Mutating a minibinder against a MerR family regulator

The target was a MerR family transcriptional regulator from Devosiaceae, possibly a single domain of it: MQIGELSSTLGISRDAIRFYEKRGLIRATRRPNGYRHFGEESVLTLRFVLMAQKLGFTLAEIGAELPAASGSEISAERLANILRDKLKLIDQRITHMKQLRSELEKMLDSVCPLTLNTRA

The starting design was a 63-residue minibinder with three helices: QISMPALYLYLAAYVYPISEVLEEAREFIRMYRRKIRNGDPNRERNERTLAQLEFLEREYARQ

The site included a helical stretch of the target from Glu40 to Leu55, where hydrophobic residues sat among charged ones, and a long loop from Leu66 to Ser75. All complexes were modelled, and every binding outcome is a prediction drawn from those models, not a measurement. Each candidate was made from the best design so far, called the baseline, and compared with it.

The first candidate was V15L/R45L. Binder Val15, in helix 1, touched target Met51, Lys54 and Leu55, while Arg45, in helix 3, rested on target Glu73. After these mutations, predicted affinity was lower, and the baseline stood. No reliable pose emerged. Crowding at position 15 or losing a positive charge beside Glu73 could have been responsible.

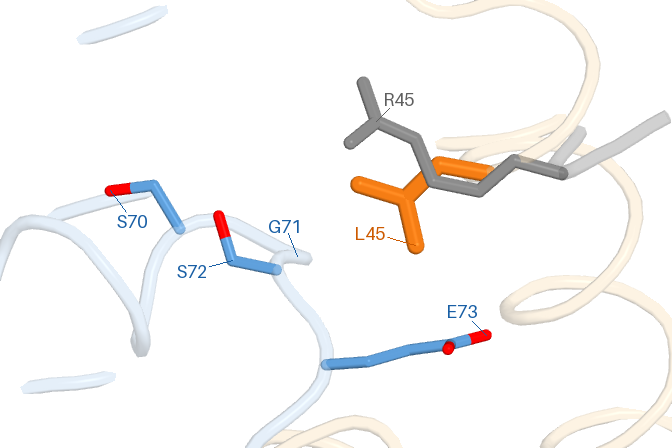
R45L near target Ser72 and Glu73, with the old side chain gray, the new one orange and target residues blue. Here and below, any dashes link polar atoms that lie close in one sampled model; only those that persist from model to model count as bonds in the text.

Q1M/E24Q changed binder Gln1, which only grazed target Glu73, Ile74 and Ser75, and Glu24 in helix 2, which formed a salt bridge with target Arg47. Its predicted affinity came out ahead, and it became the baseline. Met1 packed against all three loop residues, and Gln24 hydrogen-bonded to Arg47. A greasier terminus may have suited Ile74, although neither mutation was tested alone.

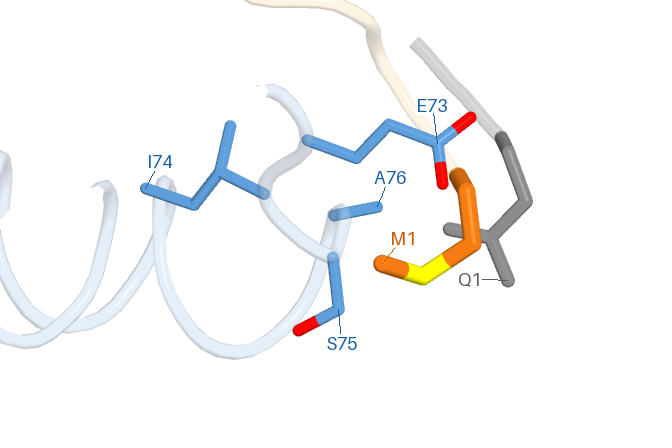
Q1M beside target Glu73, Ile74 and Ser75.

Y8E/Y16E replaced binder Tyr8 in helix 1, lying against target Arg47, Phe48 and Met51, and Tyr16 in the following loop, against Met51 and Lys54. Affinity was predicted to sink below the baseline, and the pair was dropped. The model found no convincing pose. Despite the positive charges nearby, carboxylates were probably poor substitutes for rings covering hydrophobic surface.

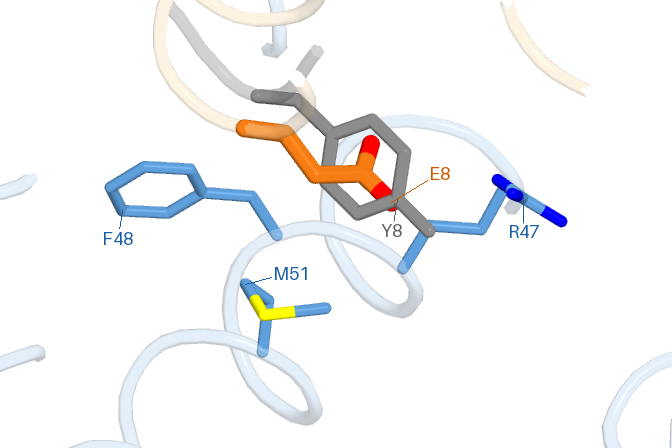
Y8E beside target Arg47, Phe48 and Met51.

M4G removed a helix 1 side chain that touched target Phe48, Ala69, Ser72 and Ile74. In this variant, the modelled interaction was strengthened, making it the baseline. Gly4 retained the backbone hydrogen bond to Ser72, while binder Leu7 reached target Pro67 and Met31 reached target Leu44. Removing bulk may have let the partners settle together differently.

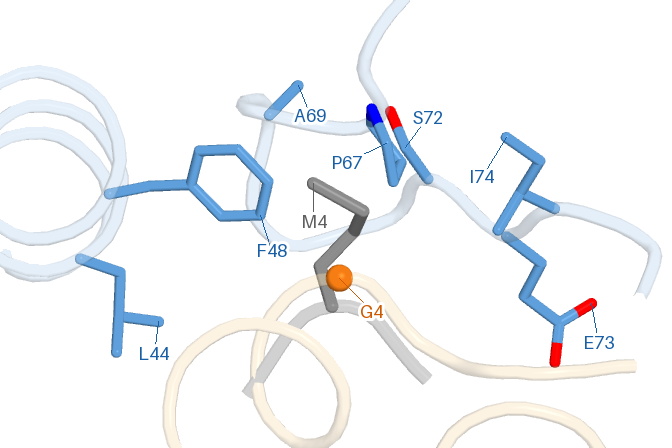
M4G among target Phe48, Ala69, Ser72 and Ile74.

Y8V shortened the binder residue lying on target Arg47, Phe48 and Met51. Its predicted binding was judged far worse, and Tyr8 stayed. The binder shifted, placing Val8 against target Phe48, Ala52 and Phe57 and taking Leu7 off Phe48 and Pro67. Valine likely filled too little space, and it also favors helices less.

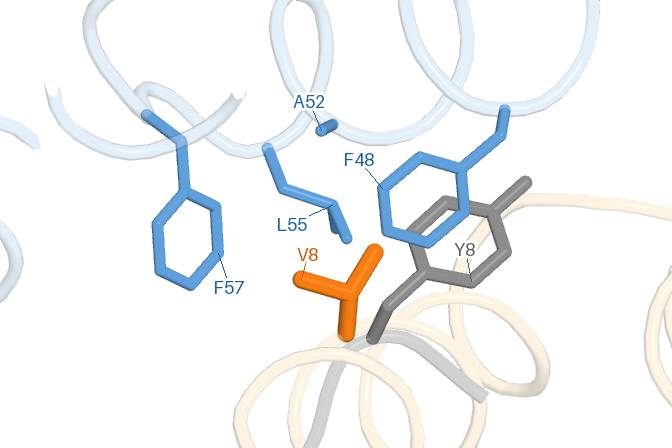
Y8V near target Phe48, Ala52 and Phe57, with the old binder overlaid on the new pose.

Q24V altered the helix 2 glutamine resting against target Arg47. What it did to predicted binding was weaken it greatly, so it was set aside. No dependable pose was found. Valine presumably made a poor partner for the charged arginine.

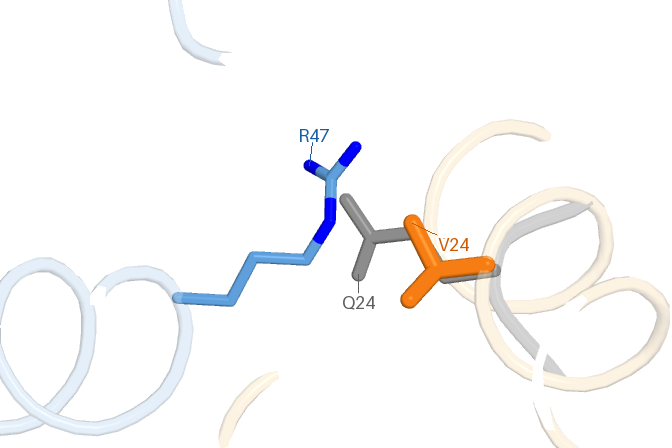
Q24V near target Arg47, with the variant overlaid on the earlier pose.

Q24V/E27F combined that mutation with replacement of binder Glu27, which formed a salt bridge with the same Arg47. After both, predicted affinity was far higher, and this became the baseline. The pose shifted: Val24 packed against target Phe48 and Met51, and Phe27 against Glu41, Leu44 and Pro67. Binder Tyr8 left Arg47 and now lay among Phe48, Ala52, Phe57, Ile62 and Glu65. Since Q24V alone had fared badly, E27F made the difference here, probably by favoring a pose that buried both side chains. E27F was never tried by itself.

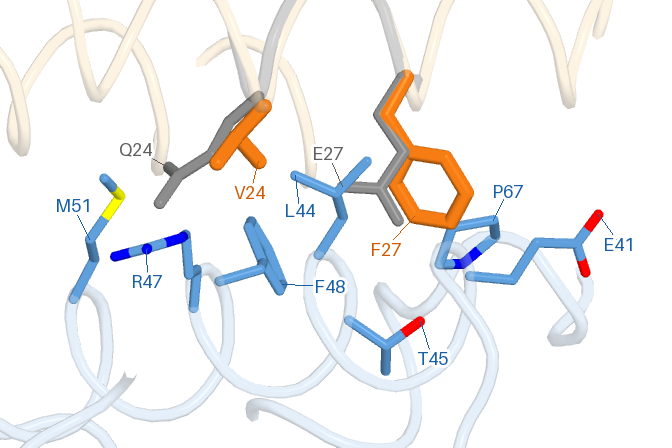
Q24V/E27F near target Leu44, Phe48, Met51 and Pro67, with the old binder overlaid on the new pose.

Y16W enlarged a binder loop residue that touched target Met51 and Lys54 and hydrogen-bonded to the Leu50 backbone. Its predicted affinity came out far behind the baseline, which was kept. The pose became uncertain. Tryptophan may have been unable to reproduce tyrosine's fit and hydrogen bond together.

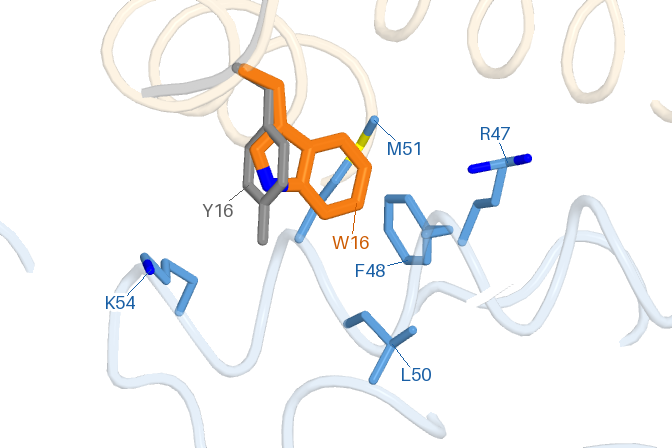
Y16W near target Leu50, Met51 and Lys54, with the variant overlaid on the earlier pose.

A12P/R34N changed binder Ala12, against target Met51, and Arg34, salt-bridged to target Glu41. Affinity was expected to fall far below the baseline, and neither was kept. No credible pose resulted. Proline could have disrupted helix 1, and asparagine could not form the salt bridge, but these effects were not separated.

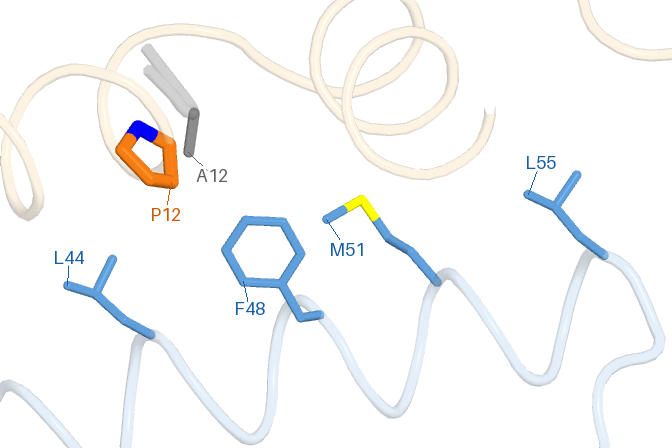
A12P near target Phe48, Met51 and Leu55.

M1S/V15D replaced binder Met1, on target Glu73, Ile74 and Ser75, and Val15, on target Lys54. In this variant, the predicted interaction was greatly weakened, and the baseline held. Asp15 gained salt bridges to target Lys86 and Arg93, but Ser1 made no lasting contact, and the backbone hydrogen bonds from binder Ile2 and Gly4 to target Ile74 and Ser72 vanished. The new charge pairs apparently could not offset releasing the loop.

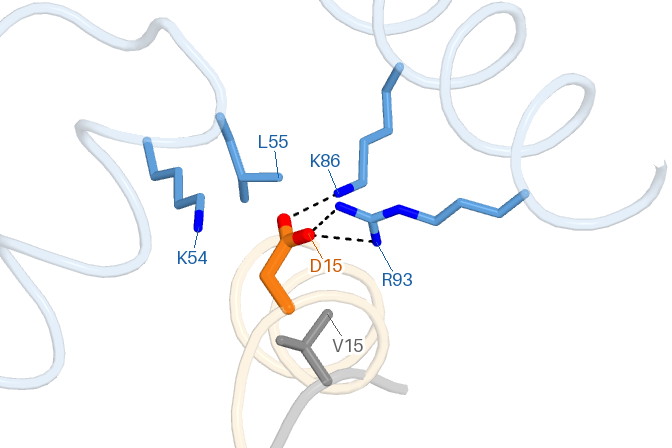
V15D among target Lys54, Leu55, Lys86 and Arg93.

L9M/E23R changed binder Leu9, touching target Phe48, and Glu23, touching target Leu44. Its computed binding was judged far worse, and it was discarded. Both contacts persisted, but Arg23 sat near target Arg47, and binder Ala12 lost Met51. Charge repulsion was a plausible cause, though L9M may have contributed.

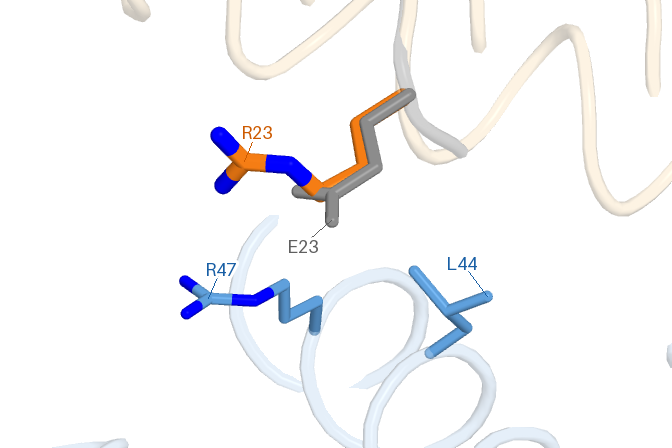
E23R beside target Leu44 and Arg47.

F28Y/R48K involved binder Phe28 in helix 2, against target Phe48 and Pro67, and binder Arg48 in helix 3, salt-bridged to target Glu73. The pair sharply weakened predicted binding and was not adopted. Tyr28 kept the packing and added a hydrogen bond to the target's Glu65 backbone, while Lys48 had no stable contact. The lost salt bridge or the cost of burying a hydroxyl might explain this.

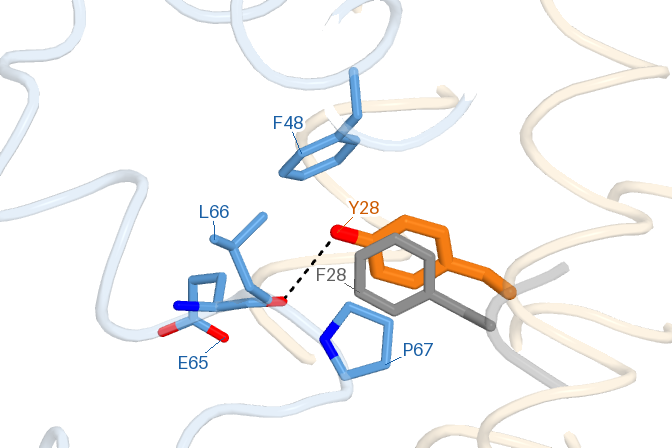
F28Y near target Phe48, Glu65 and Pro67.

F28W put a larger ring at the same position, against target Phe48 and Pro67. After this mutation, predicted affinity was far lower, so Phe28 remained. Trp28 additionally reached target Thr45, Leu66 and the Glu65 backbone, but binder Phe27 lost Pro67. The extra bulk may have displaced its neighbor.

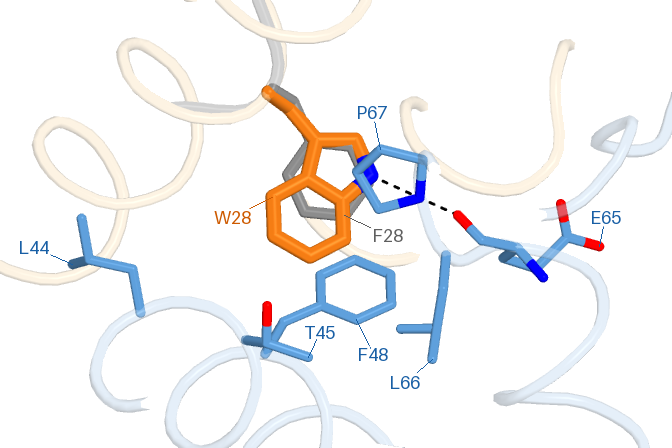
F28W among target Thr45, Phe48, Leu66 and Pro67.

Y8F/K35R changed binder Tyr8, among target Phe48, Ala52, Phe57, Ile62 and Glu65, and Lys35, hydrogen-bonded to the target backbone at Pro67 and Ala69. Its predicted affinity came out far behind, leaving the baseline unchanged. Phe8 traded Ile62 and Glu65 for Met51 and Leu55, Arg35 bonded to the Leu66 backbone instead, and binder Gly4 lost its bond to Ser72. Either mutation could have disturbed the fit against the loop.

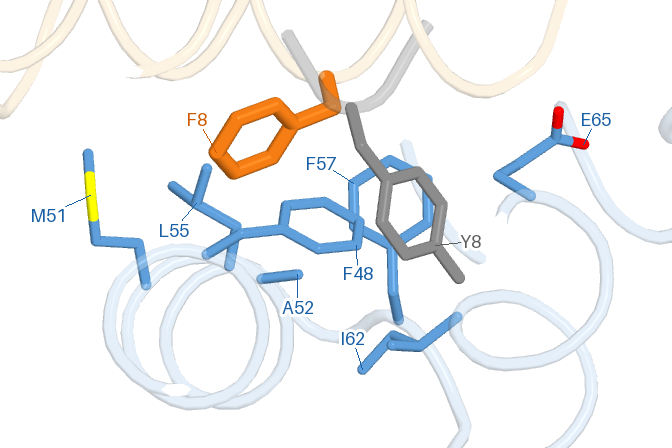
Y8F among target Phe48, Met51, Phe57 and Glu65.

F27L replaced the binder ring touching target Glu41, Leu44 and Pro67. Affinity was predicted to drop far below the baseline, and Phe27 was retained. The model gave no trustworthy pose. Leucine was hydrophobic too, but perhaps too small to span the target's helix and loop.

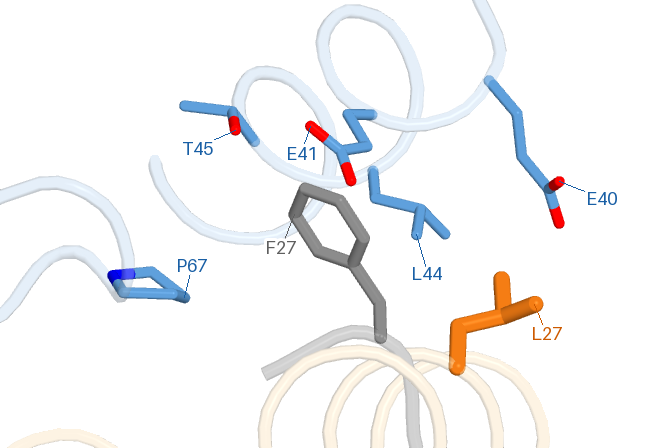
F27L near target Glu41, Leu44 and Pro67.

F28M substituted a flexible chain for the binder ring on target Phe48 and Pro67. The modelled interaction was greatly weakened, and the mutation was dropped. Met28 touched the same residues, so the contacts did not explain the loss. Taken with the other substitutions here, it suggested a preference for phenylalanine's particular shape.

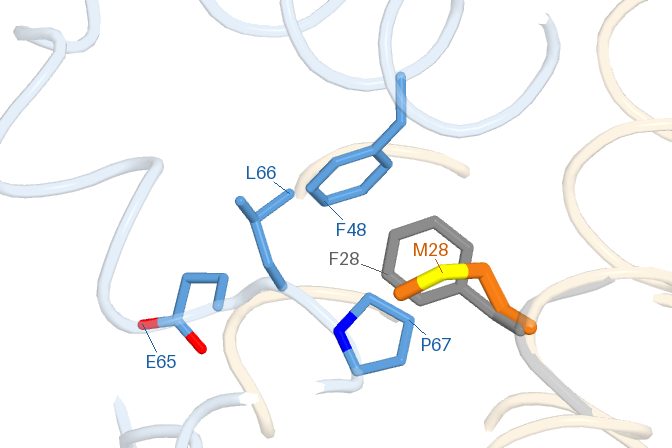
F28M near target Phe48 and Pro67.

L11Y/A12W enlarged binder Leu11, against target Leu55 and Phe57, and Ala12, against target Met51. Its predicted binding was judged far worse, and the baseline stayed. No well-defined pose emerged, possibly because this face of helix 1 lacked room for the added rings.

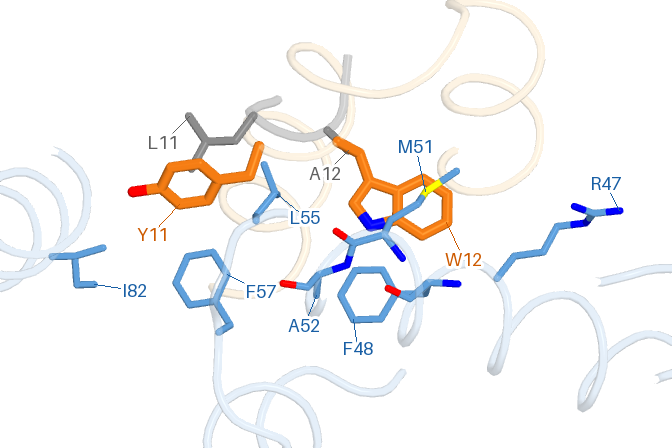
L11Y/A12W near target Met51, Leu55 and Phe57, with the variant overlaid on the earlier pose.

The best design overall was the Q24V/E27F candidate, carrying Q1M/M4G/E24V/E27F relative to the start. Its interface was modelled with confidence, and its predicted binding was far better than the starting design's. Its sequence was: MISGPALYLYLAAYVYPISEVLEVARFFIRMYRRKIRNGDPNRERNERTLAQLEFLEREYARQ

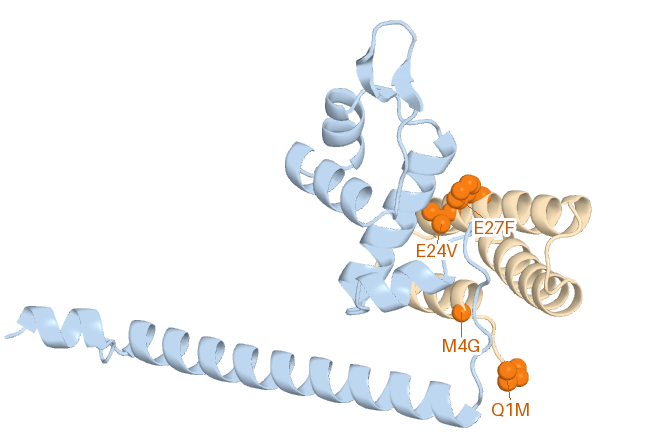
The final complex, with the target pale blue, the binder pale orange and side chains differing from the start as orange spheres.

The predictions favored a binder that covered the target's hydrophobic surface around Leu44, Phe48, Met51, Phe57 and Pro67 with closely fitting side chains. On helix 2, that meant phenylalanine at 27 and 28, and valine at 24 only alongside Phe27. On helix 1 and its following loop, it meant tyrosine at 8 and 16, with Leu11, Ala12 and Val15 best left modest in size. Along the target's long loop, the favored design had Met1, glycine at 4, backbone hydrogen bonds to Ser72 and Ile74, and Lys35 reaching the backbone. Binder Arg34 and Arg48 paired with target Glu41 and Glu73, though their separate contributions were untested.

The predictions disfavored shrinking the aromatic residues or enlarging them to tryptophan. Evidence from paired mutations also argued against proline within helix 1, positive charge near target Arg47, and new salt bridges gained at the expense of the hold on the loop.